# Designing a minibinder against a HicB family antitoxin

The target was a bacterial antitoxin of the HicB family, from a type II toxin-antitoxin system.

Target sequence: MKVLAFTAIFRKEGKEYSAFCPEFEVASCGSSIEEAQKNLTEAVHLYLESAKDLGILPDIMEEAGFEENKSVTASERYVAQITTQITGV

Starting binder sequence: GKEELKERLLEIIDELSEIMGSRKPGRKFKIKEPDPDIQAAKLIAVIAAGLREEKMDEILEAMDDLDEDQLEKVVKRAEEFLEKKKAEQ

Folding the sequences together gives this model.
């Protein structure tokens, strides 16, 4: 059994929150960050289980940047905020 | 056949909507993929994420793009997910 660590990016959408997993391009929503995270986790889980059923899980994992043969599998990903200036604003 | 599988999947979507409620996220989720196996996995992920009402046109298109074997696997996972949500009520 492997533990998969993936990224979740949250955004407030009016009264709700959206969650997005960039590794698999899967999204969800919820009335709270916790609910959006739970829904995202379930969606990613089913995405990966379906990919396994279809015989494409290794391809999807490799494309997403996950390493093989570890008890914890995490994609190699770096996040930063960078700036630019917009003329006339 | 394929039409019966599509009908069953729509029934599952309706039942999940009754359990999970309606969601109106601002985040776009893309189902359409060049690889139909990835598209099938994305279809179940959209259903699980609760984005069903916003994505119904894309869900219907994805069902039409899948072959019977792919659709059967999607239906199997959707039924398992529905049973999980019923047990959690």
């Amino acid at each position: 059994m492997k533990v998969l660590a993936f990224t979740a990016i949250f955004r407030k959408e009016g009264k709700e929150y959206s969650a997005f997993c960039p590794e698999f391009e899967v999204a969800s929503c919820g009335s709270s960050i916790e609910e959006a995270q739970k829904n995202l986790t379930e969606a990613v889980h089913l995405y990966l289980e379906s990919a396994k059923d279809l015989g494409i899980l290794p391809d999807i994992m490799e494309e997403a940047g996950f390493e093989e043969n570890k008890s914890v599998t995490a994609s190699e990903r770096y996040v930063a905020q960078i700036t630019t200036q917009i003329t006339g604003v | 056949g394929k039409e019966e599988l599509k009908e069953r999947l729509l029934e599952i979507i309706d039942e999940l909507s009754e359990i999970m409620g309606s969601r109106k996220p601002g985040r776009k989720f893309k189902i359409k993929e060049p690889d139909p196996d990835i598209q099938a996995a994305k279809l179940i992920a959209v259903i699980a994420a609760g984005l069903r009402e916003e994505k119904m046109d894309e869900i219907l298109e994805a069902m039409d793009d899948l072959d019977e074997d792919q659709l059967e696997k999607v239906v199997k996972r959707a039924e398992e997910f529905l049973e999980k949500k019923k047990a959690e009520q």

All structures and binding outcomes here were predicted computationally, and none was measured in an experiment.

## Helix 2 and its flanking residues

The first trial made two swaps in the starting binder, which served as the reference: F29->V and A41->E. Loop residue F29 had rested on target V26 and A27, and A41, in helix 2, on target Y47. The predicted effect was strongly negative, and the pair was dropped. The binder could no longer be placed reliably, leaving no contacts to interpret. A charged glutamate may have fitted poorly against Y47, but the smaller valine could also have contributed.

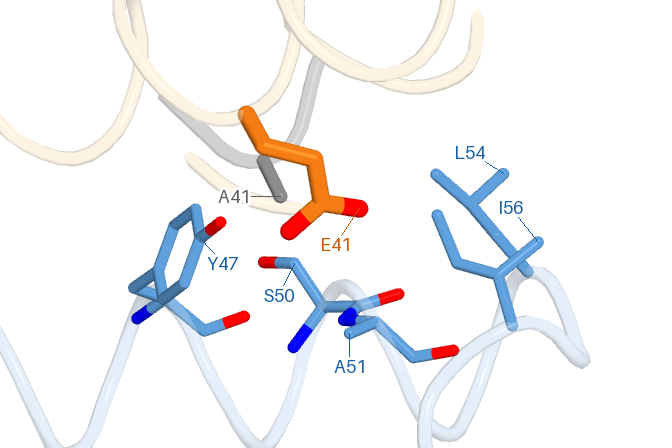
A41->E beside target Y47, S50 and A51, with the old side chain gray, the new one orange and target residues blue. Here and below, any dashes link polar atoms that lie close in one sampled model; a bond that most other predictions lack is treated as absent in the text.

Next came K42->R in helix 2, where the lysine had hydrogen-bonded to the backbone of target F24 and E25 and leaned on Y47. The predicted effect was neutral, so lysine stayed. Arginine made the same contacts, suggesting that either long, positive side chain could reach those backbone carbonyls.

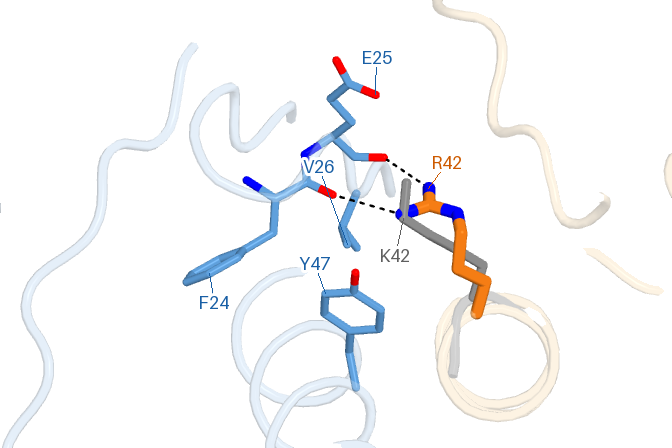
K42->R with target F24, E25, V26 and Y47.

In helix 3, L51->K replaced a leucine that only grazed target A27, S28 and C29. This too was neutral in the prediction and was not kept. Lysine settled against S28 and C29, but closer contact at this peripheral position apparently added little.

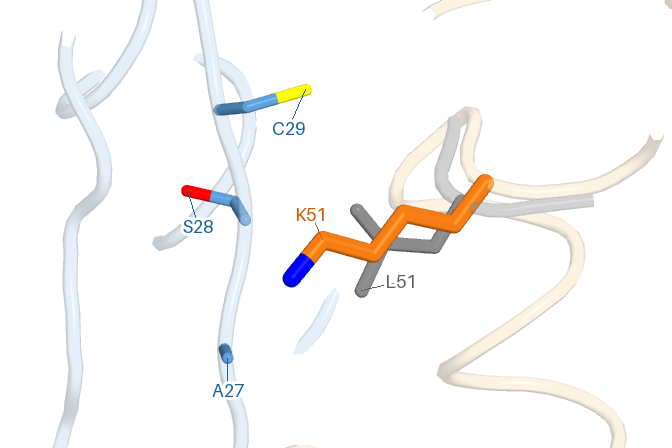
L51->K beside target A27, S28 and C29.

The loop swap R27->P removed an arginine that lay on target F20, close to the similarly charged target R11. Predicted binding was essentially unchanged, and the reference stood. Proline merely brushed target E13, so any relief from repulsion may have been offset by losing the F20 contact.

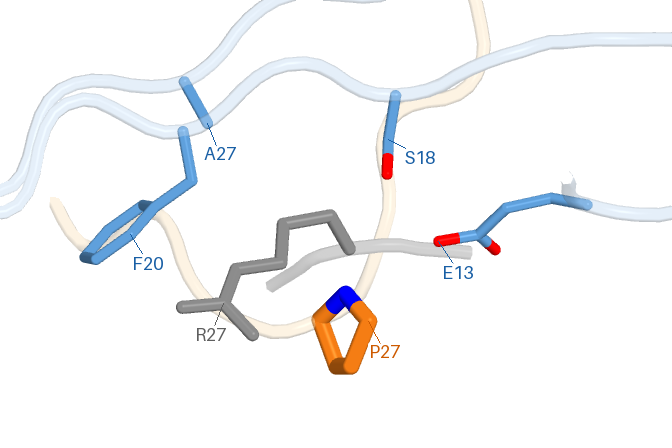
R27->P near target E13, S18, F20 and A27.

## Helices 2 and 4 and the neighbouring loop

I44->M changed a helix 2 residue that had sat against target L46. The predicted effect was large and positive, and this design became the reference. Methionine kept L46 and also reached target S50. Binder A40, A41 and R77 gained contacts with target L54, A51 and L46 respectively, although binder R23 lost its salt bridge to target E35. The flexible, unbranched side chain probably let the helices fit together more closely.

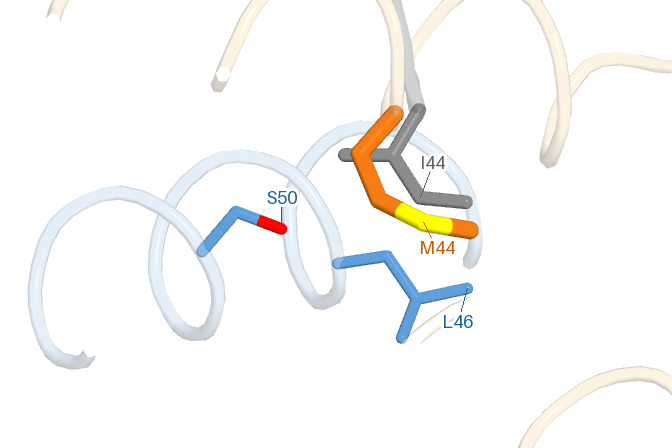
I44->M against target L46 and S50.

The next trial combined F29->M with D37->K. Binder F29 had touched target V26 and A27, while D37, in helix 2, had touched target L54 and I56. Together they had a positive predicted effect, and both entered the reference. M29 retained only V26, and K37 kept the aspartate's partners, so the contacts did not explain the gain. Lysine may have suited this acidic target better, but neither swap was tested alone.

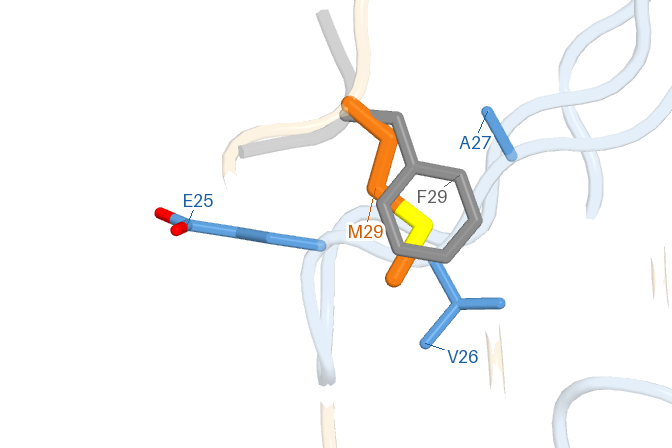
F29->M beside target E25, V26 and A27.

K42->R was then tried in this new background, where lysine still bonded to the target's F24 and E25 backbone and touched Y47. Again the predicted effect was neutral, and lysine remained. Arginine reproduced those interactions, reinforcing the idea that the two were interchangeable here.

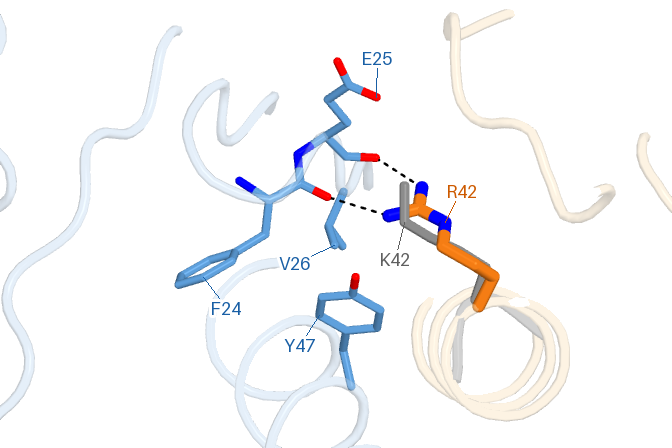
K42->R near target F24, E25, V26 and Y47.

In helix 4, R77->M replaced an arginine that lay along target L46 and E49 and formed salt bridges with E49 and D53. The prediction showed a negative effect, so arginine was retained. Methionine preserved the packing but could not pair with either acid, which pointed to charge as the useful feature.

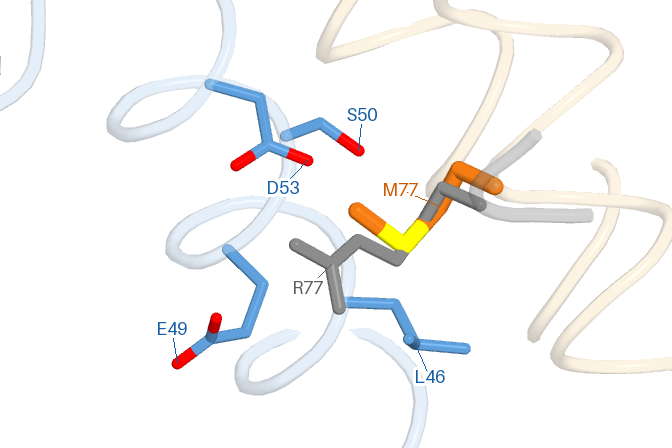
R77->M with target L46, E49, S50 and D53.

## The loop along the target's strands

R27->F revisited the binder arginine that rested on target F20 near R11. Here the predicted effect was positive, and phenylalanine joined the reference. Its ring lay across target R11, S18, A19 and F20. Nearby, binder P25 gained contacts with target A27 and S28, and binder R23 with target N39. Since proline had also removed the charge without benefit, the gain probably came from covering the strand surface with a broad, flat side chain.

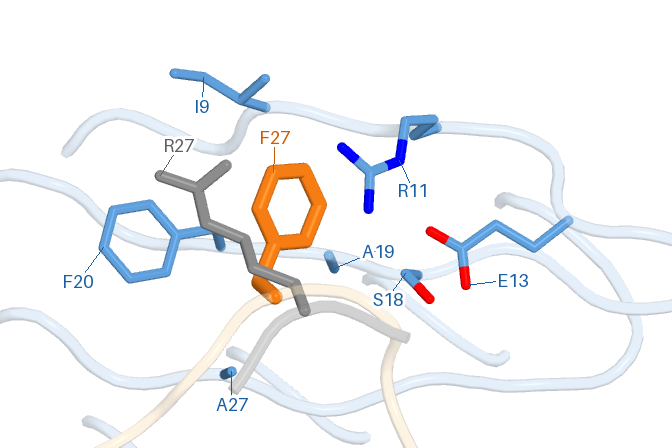
R27->F over target R11, S18, A19 and F20.

F27->T was paired with F81->L. Binder F27 had covered that strand patch, and F81, in helix 4, had touched target E42 and L46. The pair's predicted effect was negative, and both phenylalanines stayed. Leucine kept the same partners, whereas threonine reached only target A27, and the recent gains by binder R23 and P25 disappeared. Losing the ring at 27 was the likelier cause, though the trial could not separate the two swaps.

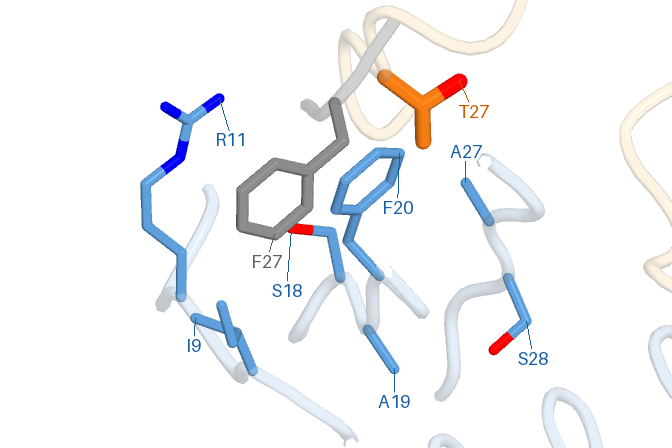
F27->T near target R11, S18, F20 and A27.

Another trial joined G26->E to L51->F. The backbone of binder G26 had hydrogen-bonded to target R11, E13 and S18, while L51 had skimmed target A27. A negative predicted effect left the reference unchanged. F51 met target A27 and S28. E26 formed a salt bridge with R11 but sat near the negative E13 and kept only the backbone bond to S18. Binder R23 and P25 also lost contacts, so either larger side chain may have displaced the loop.

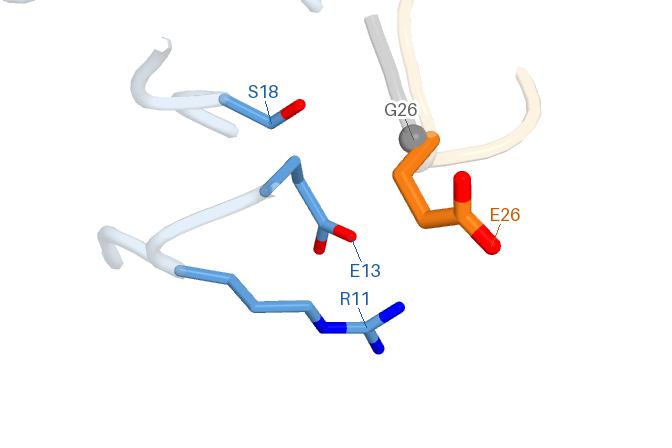
G26->E beside target R11, E13 and S18.

## Side-chain size in and around helix 2

K28->A and I38->A shortened two binder side chains. Loop residue K28 had hardly reached target F20, and I38, in helix 2, had rested on target I56. The predicted effect was neutral, and neither was adopted. Both alanines made only glancing contact, and hydrogen bonds from binder K42 to target E25 and binder A49 to target S28 were lost. Neither original side chain appeared essential.

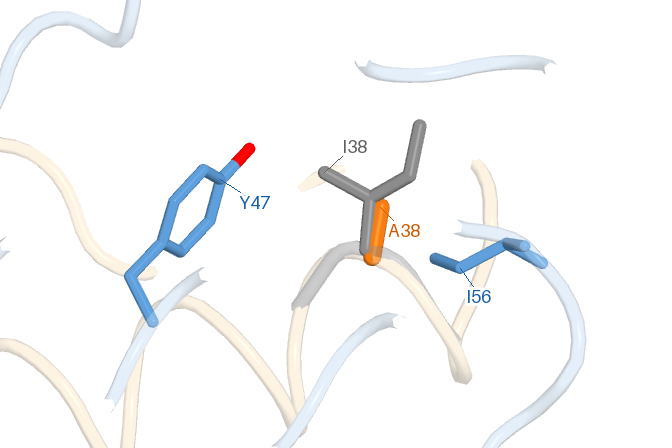
I38->A near target Y47 and I56.

A41->G came with L51->P. Binder A41 had nestled against target Y47, S50 and A51, whereas L51 had only brushed target A27. The predicted effect was negative and large, so both were discarded. Glycine kept faint contact with Y47 and S50, proline had no consistent partner, and binder I38 and A40 lost their contacts with target I56 and L54. Removing the methyl group probably left a gap, and both glycine and proline can destabilize helices, so either swap could have been responsible.

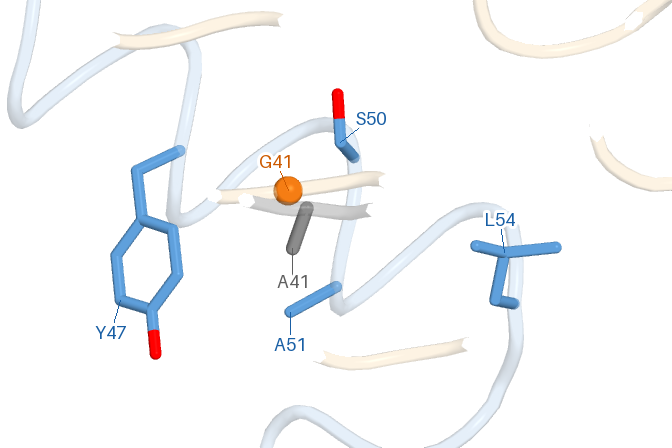
A41->G with target Y47, S50, A51 and L54.

Back in the loop, K24->F replaced a lysine that scarcely met target C29. The predicted effect proved neutral, and lysine stayed. Phenylalanine came no closer, presumably because this position offered a ring little surface to cover.

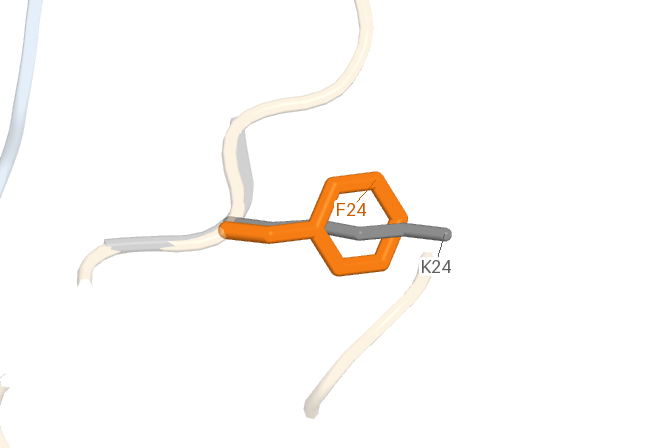
K24->F, with no target residue close enough to be drawn.

I38->F and K42->W put two aromatic residues into helix 2. Binder I38 had touched target I56, and K42 had bonded to the target's F24 and E25 backbone beside Y47. Their combined predicted effect was negative, and the reference held. F38 kept I56 and added target I60, but W42 lost the hydrogen bonds and only grazed Y47. That loss seemed the more likely cause, although crowding by F38 could not be excluded.

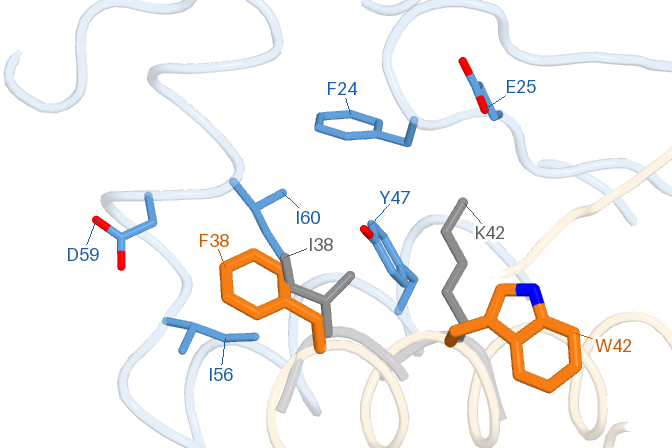
I38->F and K42->W with target F24, E25, Y47, I56 and I60.

F27->Y added a hydroxyl to the binder ring lying on target R11, S18, A19 and F20. With a neutral predicted effect, phenylalanine was kept. Tyrosine covered the same residues, suggesting that the ring mattered and the hydroxyl added little.

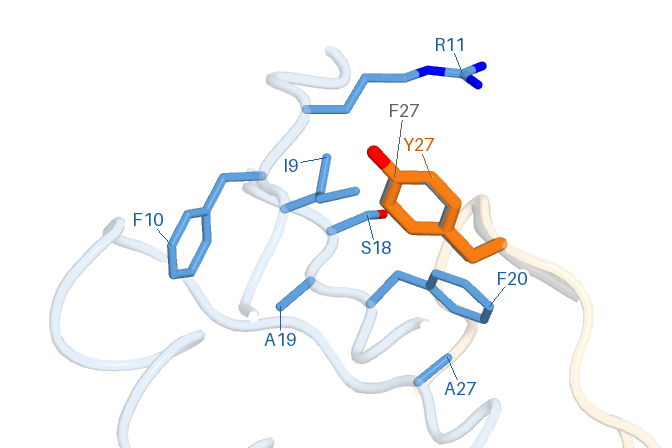
F27->Y over target R11, S18, A19 and F20.

## What this target wants from a binder

The best design overall was the one produced by R27->F, which also carried I44->M, F29->M and D37->K. Its predicted binding was far better than the starting binder's, and its interface was modelled with confidence.

Final binder sequence: GKEELKERLLEIIDELSEIMGSRKPGFKMKIKEPDPKIQAAKLMAVIAAGLREEKMDEILEAMDDLDEDQLEKVVKRAEEFLEKKKAEQ

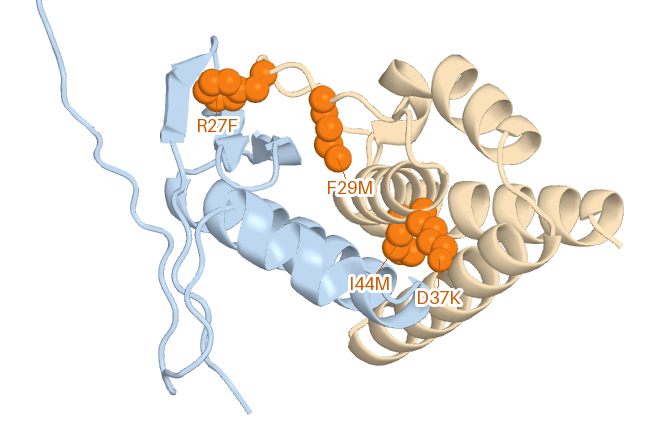
The final complex, with the target pale blue, the binder pale orange and the side chains that differ from the start shown as orange spheres.

Along the target's helical surface, the predictions favored methionine at binder position 44, against target L46 and S50, and a positive side chain at 77, pairing with target E49 and D53. Binder position 42 accepted lysine or arginine to reach the target's F24 and E25 backbone. Alanine at 41 appeared to suit the tight space beside target Y47, although its replacements were tried only in pairs.

On the target's strands, the predictions favored phenylalanine or tyrosine at binder position 27, covering target R11 through its side chain and the strand from S18 to F20. Glycine at 26 seemed worth preserving for its backbone hydrogen bonds. Binder M29 and K37 were favored as a pair, while positions 24, 28 and 38 tolerated some change.

The predictions argued against removing the charge at binder position 77. Less certainly, because these swaps had partners, they also argued against glutamate or glycine at 41, tryptophan at 42, threonine in place of the ring at 27, glutamate at 26, and proline or phenylalanine at 51.